User: The target is the CRISPR-associated endoribonuclease Cas2 from Actinomycetes.

Target sequence: MWAIVMFDLPVQTKEQRREATAYRHLLKDLGFQMVQLSVYARYSVTSATSLRLASTLSAYLPKGGEVRILRVTDRQWSQGFRFCNGDPSDIEQAPAPLLLF

Starting nanobody, numbered sequentially along the chain: QVQLVESGGSLVQPGGSLRLSCAASGRTSSLKVVGWFRQAPGKEREFVAAILLKTGITNYADSAKGRFTLSRDNTKNTVYLQMNSLKPDDTAVYYCAAALEYLDPVILGNYNYWGQGTQVTVSS

Backbone model:
Amino acid sequence: MWAIVMFDLPVQTKEQRREATAYRHLLKDLGFQMVQLSVYARYSVTSATSLRLASTLSAYLPKGGEVRILRVTDRQWSQGFRFCNGDPSDIEQAPAPLLLF
Amino acid sequence: QVQLVESGGSLVQPGGSLRLSCAASGRTSSLKVVGWFRQAPGKEREFVAAILLKTGITNYADSAKGRFTLSRDNTKNTVYLQMNSLKPDDTAVYYCAAALEYLDPVILGNYNYWGQGTQVTVSS
Repeated sequence: MWAIVMFDLPVQTKEQRREATAYRHLLKDLGFQMVQLSVYARYSVTSATSLRLASTLSAYLPKGGEVRILRVTDRQWSQGFRFCNGDPSDIEQAPAPLLLF
Repeated sequence: QVQLVESGGSLVQPGGSLRLSCAASGRTSSLKVVGWFRQAPGKEREFVAAILLKTGITNYADSAKGRFTLSRDNTKNTVYLQMNSLKPDDTAVYYCAAALEYLDPVILGNYNYWGQGTQVTVSS
């Protein structure tokens, strides 16, 4: 199961930019990887953490920001397409089984 | 093992200010979140504020917004709660708490370690 986090954070002031950077660091600390600017993904073996993840990301969301959380199955993720400059590119892979523990 | 020690609680007049400290010792490198809670006589312990130690992201309860400010000194493993414009309703024992995971900071059960508390009394 993949969790996909998408956000839109204000970045017009220096304080807002600092808060946006801190939120990105929080996502990395939660095990997310950046797949595109403002789009992060994390693989999970179980689906049991969705409400807890949503509560955590909401509690630390910068003022004026918006966050969305979607989940997709391993099949849906693997069947996705990625293009760079119009050319096909590899999609992000689930981590090795040892890393899932 | 982590130990948390609060300090700075005192008697103060309404409108006054206090700065509380929460010093962490032991295996502190695993700590992710420090929160402040308070418990007034006859009431349940309630959330005041929390800070993420790595990034400095904060969350404040409505009763604390605009009056209280969290800060951290990671070199001293200490978190500070600056309390300004104190009111009699702020009278409580203030507790520091620390969590090993990034979880909803308002939930007491998410915290792994608790301090002994420091008394804040606001009265004329």

All structures and binding outcomes here are predictions from modelled complexes, not measurements.

Is the L52F, I57F variant expected to keep, gain or lose binding?

Expert: It is likely to lose binding. In the starting design, both CDR2 residues rest against the target's L26 and Y60, and position 57 also reaches its A22. With two phenylalanines, the binder cannot be placed reliably. The rings may crowd this hydrophobic patch, though neither mutation can be blamed individually.

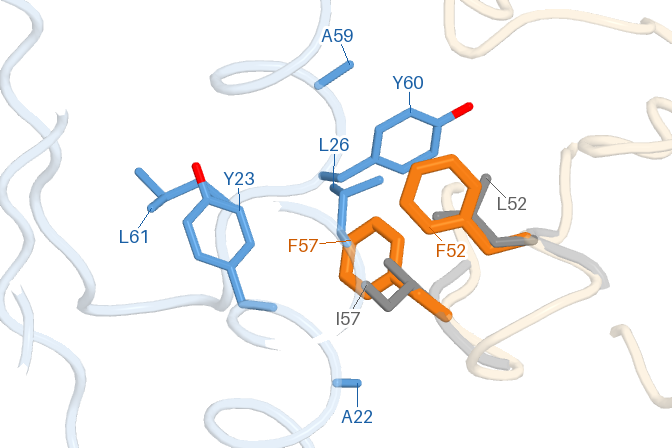
L52F and I57F overlaid on the earlier pose near target A22, L26 and Y60, with old side chains gray, new ones orange and target residues blue. Here and below, any dashes link polar atoms that lie close in one sampled model; the discussion ignores those that don't recur across predictions.

User: Characterise the binding outcome of T55W.

Expert: Predicted binding improves. This CDR2 threonine touches the target's A22, whereas tryptophan lies against its H25 and D29 and hydrogen-bonds to D29. A broad ring with a hydrogen-bond donor seems to suit this partly polar stretch of helix, even though the binder's K54 stops packing against D29. T55W enters the working design.

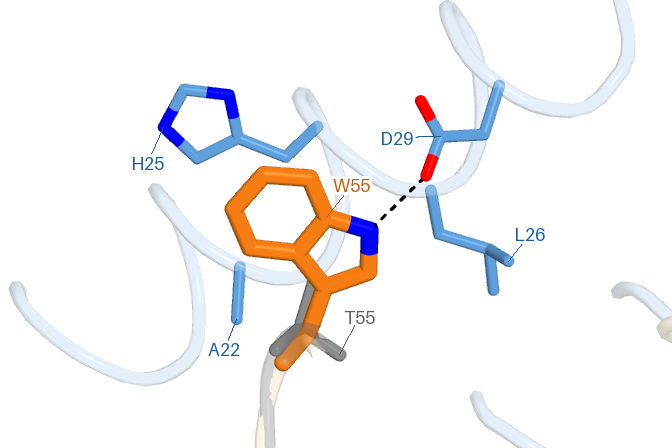
T55W with target A22, H25, L26 and D29.

User: Does P105Y improve complementarity at the interface?

Expert: No, predicted binding worsens sharply. The CDR3 proline nestles against the target's A59 and Y60, and tyrosine leaves no dependable binding arrangement. The larger ring may not fit, and the loop may miss proline's rigidity.

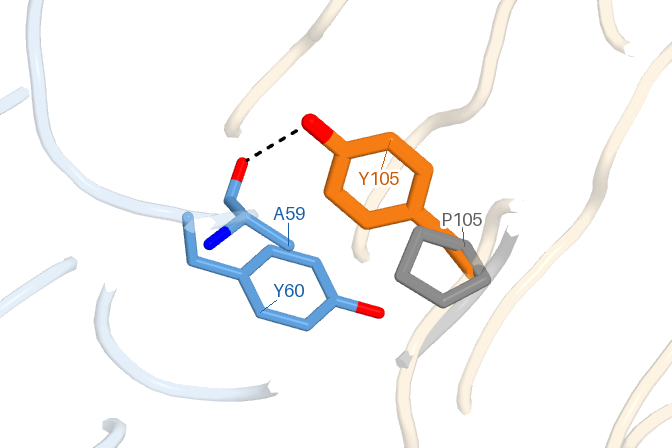
P105Y with target A59 and Y60.

User: What verdict would you give V33I?

Expert: Strongly unfavourable; computed binding drops steeply. V33 in CDR1 only grazes the target's Y60, yet with isoleucine the binder's position becomes uncertain. So faint a contact does not explain the size of the loss.

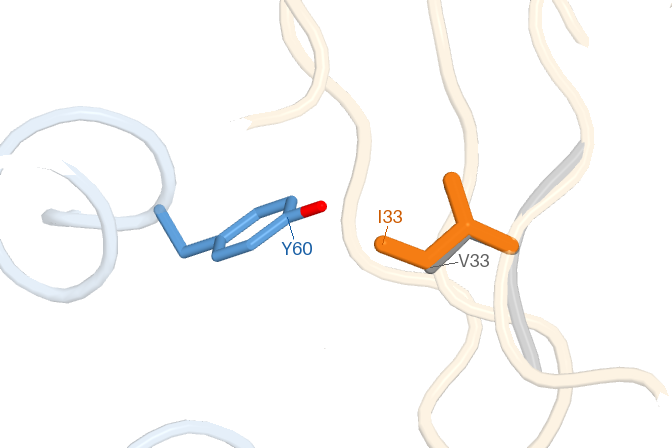
V33I overlaid on the earlier pose beside target Y60.

User: Would V33I together with I57R keep, gain or lose binding?

Expert: It is likely to lose a great deal. The binder's I57 normally sits among the target's A22, L26 and Y60, but this variant has no convincing placement. A charge seems ill suited there, although V33I alone is already very damaging, so arginine's own effect is unknown.

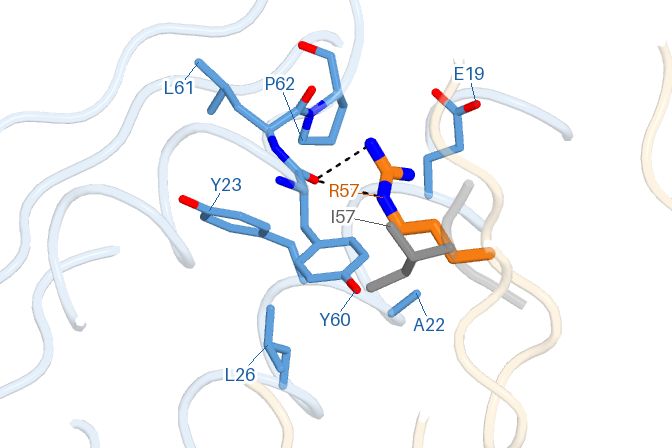
I57R with target residues including E19, A22, L26 and Y60.

User: How would you characterise Y102S?

Expert: Binding is predicted to be impaired. The CDR3 tyrosine covers the target's L26, D29 and L30 and hydrogen-bonds to D29. Serine only brushes target L26, L30 and T56, apparently too short to supply either the packing or the bond. The binder's W55 gains contact with target A22, which does not make up the difference.

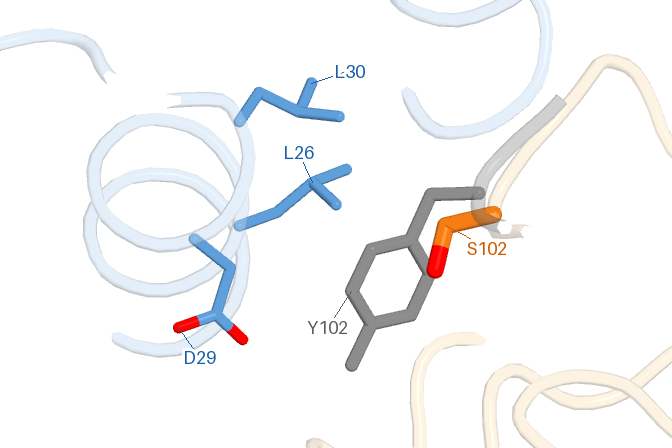
Y102S with target L26, D29 and L30.

User: Do V33H and I57V together improve the fit?

Expert: No, modelled binding is much worse, and no clear docking emerges. Histidine puts a polar ring where valine skims the target's Y60, while the shorter residue at binder position 57 may reach less of the hydrophobic patch. This pair cannot separate the two effects.

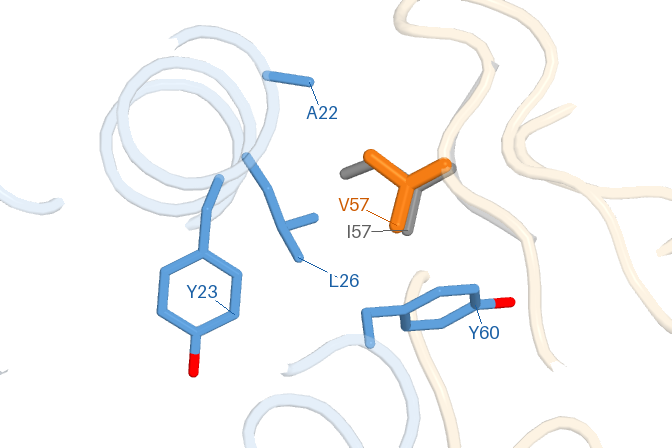
I57V from the double variant, with target A22, Y23, L26 and Y60.

User: What is your verdict on N59L?

Expert: Very unfavourable; predicted binding falls far. The CDR2 asparagine hydrogen-bonds to the backbone of the target's A59. Leucine's side chain cannot do that, and the complex becomes poorly defined, suggesting that this bond helps position the binder.

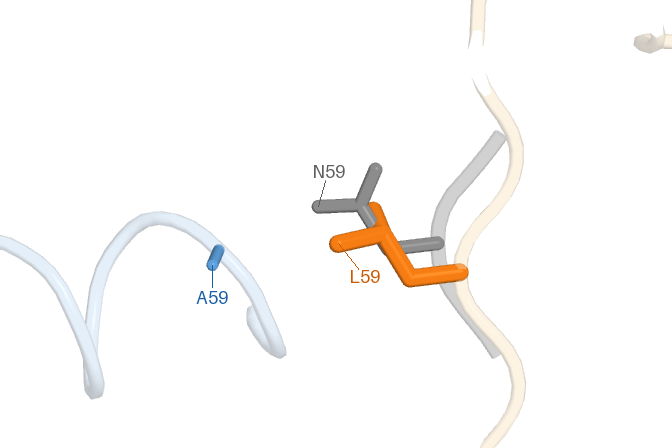
N59L beside target A59.

User: What should I expect from I57V on its own?

Expert: A large predicted loss of binding. Valine is just one carbon smaller, yet the fit against the target's A22, L26 and Y60 gives way to an unresolved placement. Reach appears to matter here. This mutation could also account for the earlier double variant's loss, leaving V33H's effect unknown.

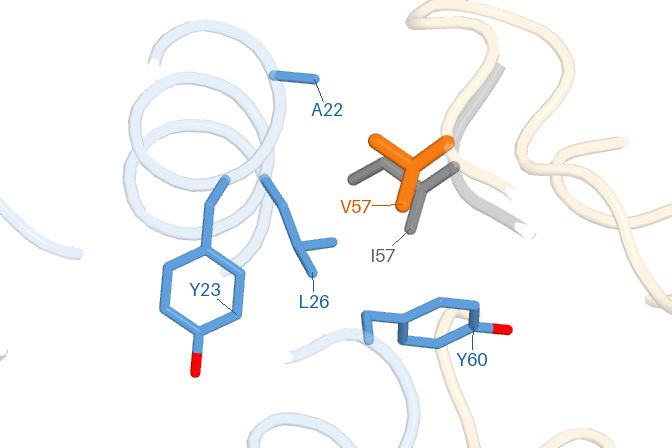
I57V alone, with target A22, Y23, L26 and Y60.

User: Characterise the outcome of D104H.

Expert: Improved binding is predicted. The CDR3 aspartate touches and hydrogen-bonds to the target's S55, and its backbone bonds to target T56. Histidine instead leans on target A59, while the backbone of the binder's Y102 takes up a bond to T56. The loop seems to settle differently, perhaps helped by shedding a partly buried charge. D104H joins T55W in the working design.

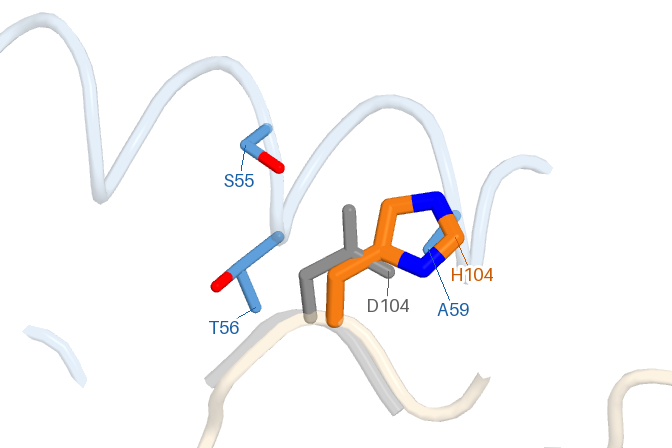
D104H with target S55, T56 and A59.

User: Does I57E make the surfaces more complementary?

Expert: No, computed binding worsens greatly, with no trustworthy arrangement of the complex. Glutamate brings a charge to where isoleucine meets the target's A22, L26 and Y60. Burying it is probably costly, and the nearby target E19 may repel it.

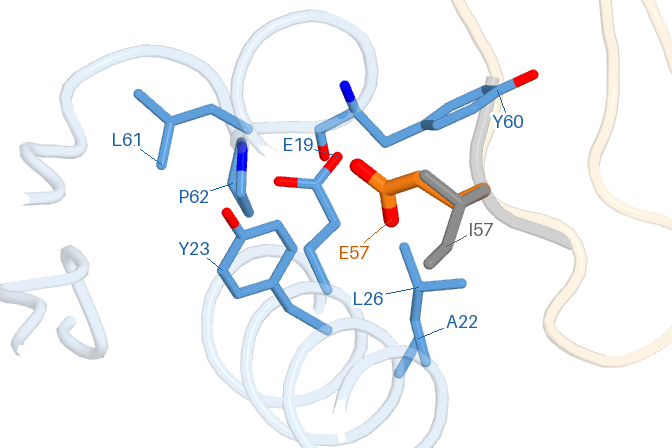
I57E overlaid on the earlier pose near target E19, A22, L26 and Y60.

User: What verdict does L103K get?

Expert: Strongly unfavourable; binding is expected to fall a long way. This CDR3 leucine lies against the target's R52, and with lysine the binder finds no well-supported position. Replacing a hydrophobic contact with a positive charge beside an arginine plausibly causes repulsion.

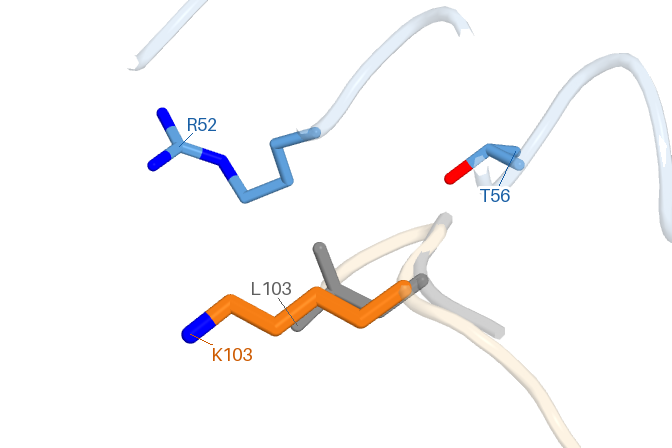
L103K overlaid on the earlier pose with target R52 and T56.

User: Is L103W expected to keep, gain or lose binding?

Expert: It is likely to keep about the same binding. Tryptophan retains leucine's contact with target R52, adds target L53 and makes a backbone hydrogen bond to target Y60. The binder's H104 and N110 also gain contacts, but its Y102 loses hydrogen bonds to target D29 and T56. These changes seem to cancel, and the working design keeps leucine.

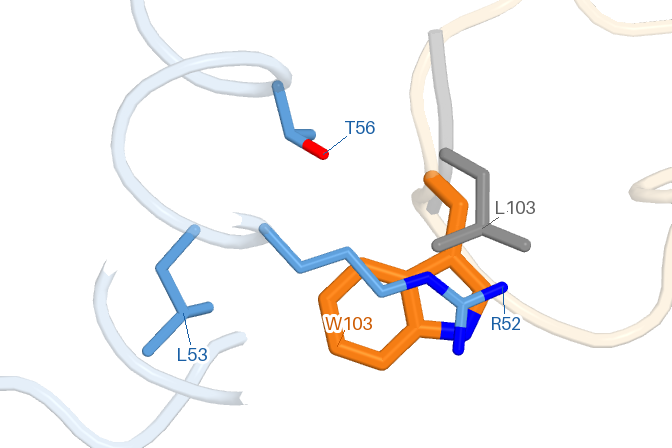
L103W with target R52, L53 and T56.

User: Describe the binding outcome of P105E.

Expert: Severely impaired, according to the prediction. Proline's snug contact with the target's A59 and Y60 gives way to an uncertain complex. Glutamate is flexible and charged, probably a poor match for a methyl group and an aromatic ring.

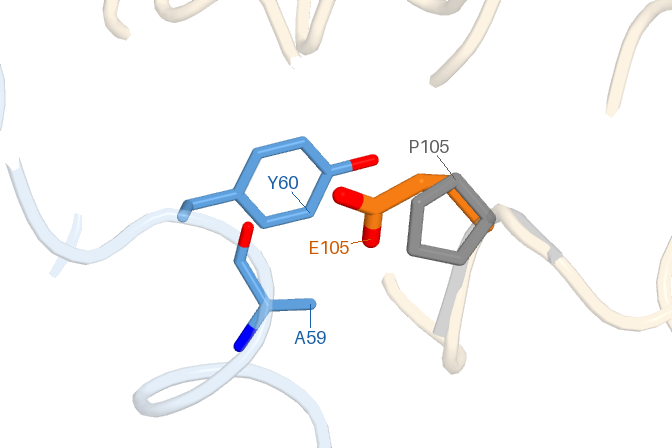
P105E overlaid on the earlier pose with target A59 and Y60.

User: Do I57L and H104T together improve complementarity?

Expert: Yes, predicted binding improves greatly. Leucine keeps isoleucine's contacts with target A22, L26 and Y60 and extends to E19 and Y23. Threonine trades histidine's contact with target A59 for a light touch on S55, T56 and A59. The binder's N59 now meets target Y60, while its K54 loses a salt bridge to target D29 and its L103 leaves target R52.

Leucine, branching farther from the backbone, may fill the patch better, but neither mutation is tested alone. Both enter the working design.

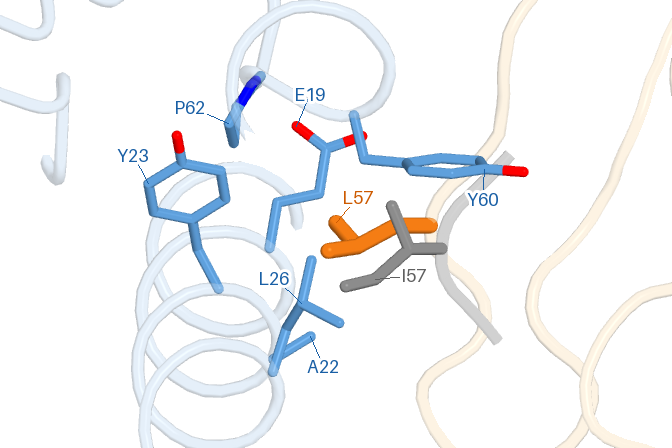
I57L with target E19, A22, Y23, L26, Y60 and P62.

User: What verdict would you give G56H?

Expert: Neutral; modelled binding is essentially flat. The CDR2 glycine has no lasting contact with the target. With histidine, both this residue and the binder's W55 make backbone hydrogen bonds to target R18. Such bonds may be too exposed to add much, and glycine stays.

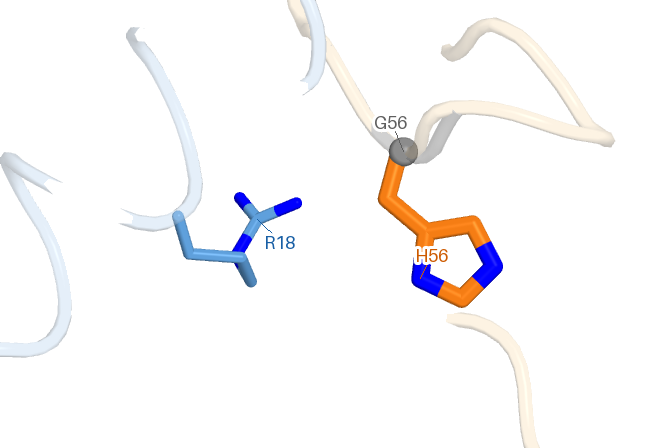
G56H beside target R18.

User: Would P105A keep, gain or lose binding?

Expert: It is likely to lose binding. Where proline presses against target A59 and Y60, alanine only skims Y60, and the binder's N59 loses its bond to the target backbone. Together with the tyrosine and glutamate variants, this suggests that proline supplies both a suitable size and a useful loop shape.

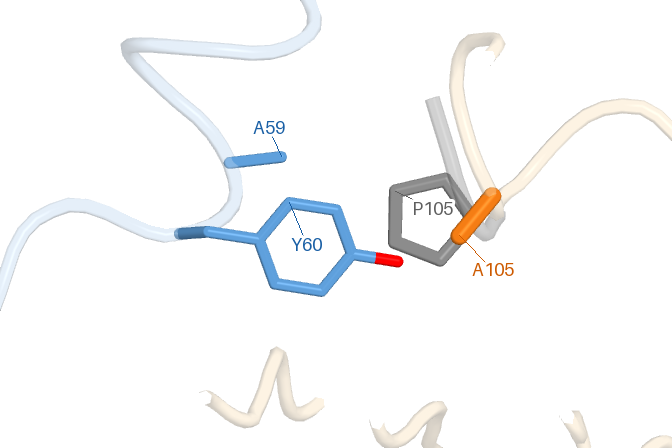
P105A with target A59 and Y60.

User: Characterise N59L in the present working design.

Expert: Predicted binding is again badly impaired. Leucine does touch the target's A59, but asparagine's hydrogen bond to that residue's backbone and its contact with target Y60 both disappear. Hydrophobic contact appears to be no substitute for this polar anchor.

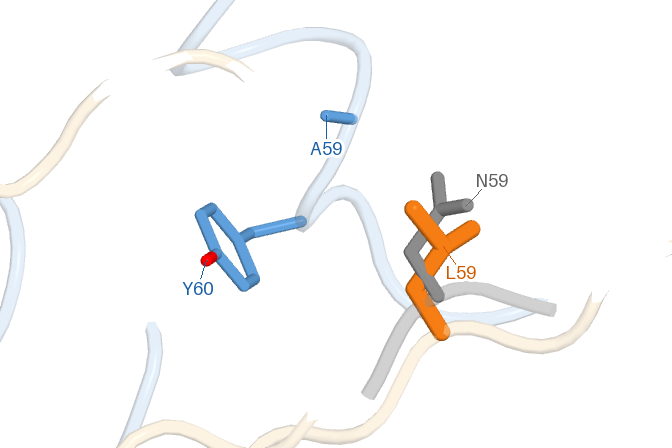
N59L with target A59 and Y60.

User: Do A50L and W55Y together give a better fit?

Expert: No, computed binding is far worse. In CDR2, leucine turns alanine's faint contact with target Y60 into a firm one. Tyrosine keeps tryptophan's contacts with target A22, H25 and L26 and its bond to D29, packs less against D29, and adds a bond to H25's backbone. The binder's K54 also regains its salt bridge.

However, the binder's L57 loses target L26 and Y60, and its N59 loses Y60. The new leucine may displace these neighbours, though the two mutations are not separated. Neither is kept.

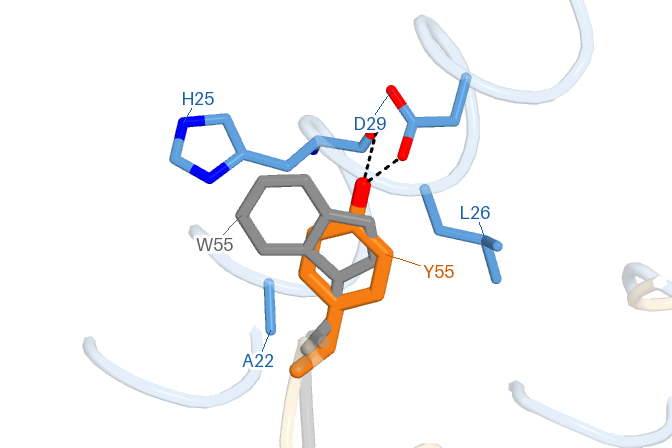
W55Y with target A22, H25, L26 and D29.

User: Which design is best overall?

Expert: The one carrying T55W, I57L and D104T, the last reached by way of histidine. It is predicted to bind far better than the starting nanobody, with a confidently modelled interface.

Final sequence: QVQLVESGGSLVQPGGSLRLSCAASGRTSSLKVVGWFRQAPGKEREFVAAILLKWGLTNYADSAKGRFTLSRDNTKNTVYLQMNSLKPDDTAVYYCAAALEYLTPVILGNYNYWGQGTQVTVSS

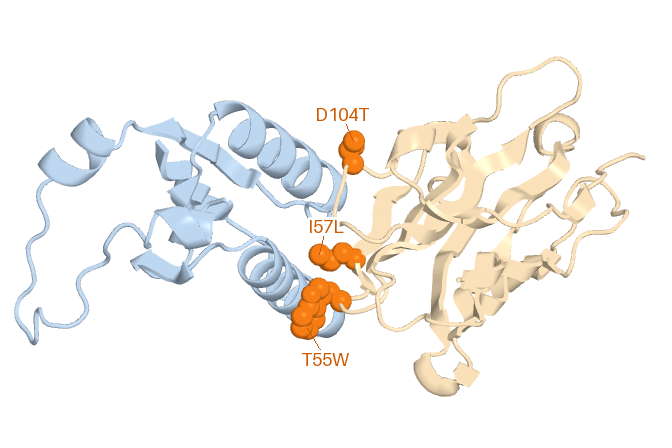
The final complex, with the target pale blue, the binder pale orange and side chains that differ from the start as orange spheres.

User: What does this target want from a binder?

Expert: The predictions favour hydrophobic cover of the helical surface around target L26 and Y60, bordered by hydrogen bonds. In the binder, L52 and L57 supply aliphatic packing, while the aromatic donors W55 and Y102 cover target L26 and bond to its D29. The binder's N59 provides an amide for the backbone of target A59, and its P105 sets a compact, rigid ring against target A59 and Y60.

Binder positions 56, 103 and 104 look more flexible: 56 accepts histidine, 103 accepts tryptophan, and the better designs replace aspartate at 104.

The predictions disfavour shortening or putting a negative charge on binder position 57, placing lysine at 103, enlarging V33 to isoleucine, and giving up N59, Y102 or P105. Extra bulk near target Y60 calls for caution, and added contacts seem to help little when they cost the central ones.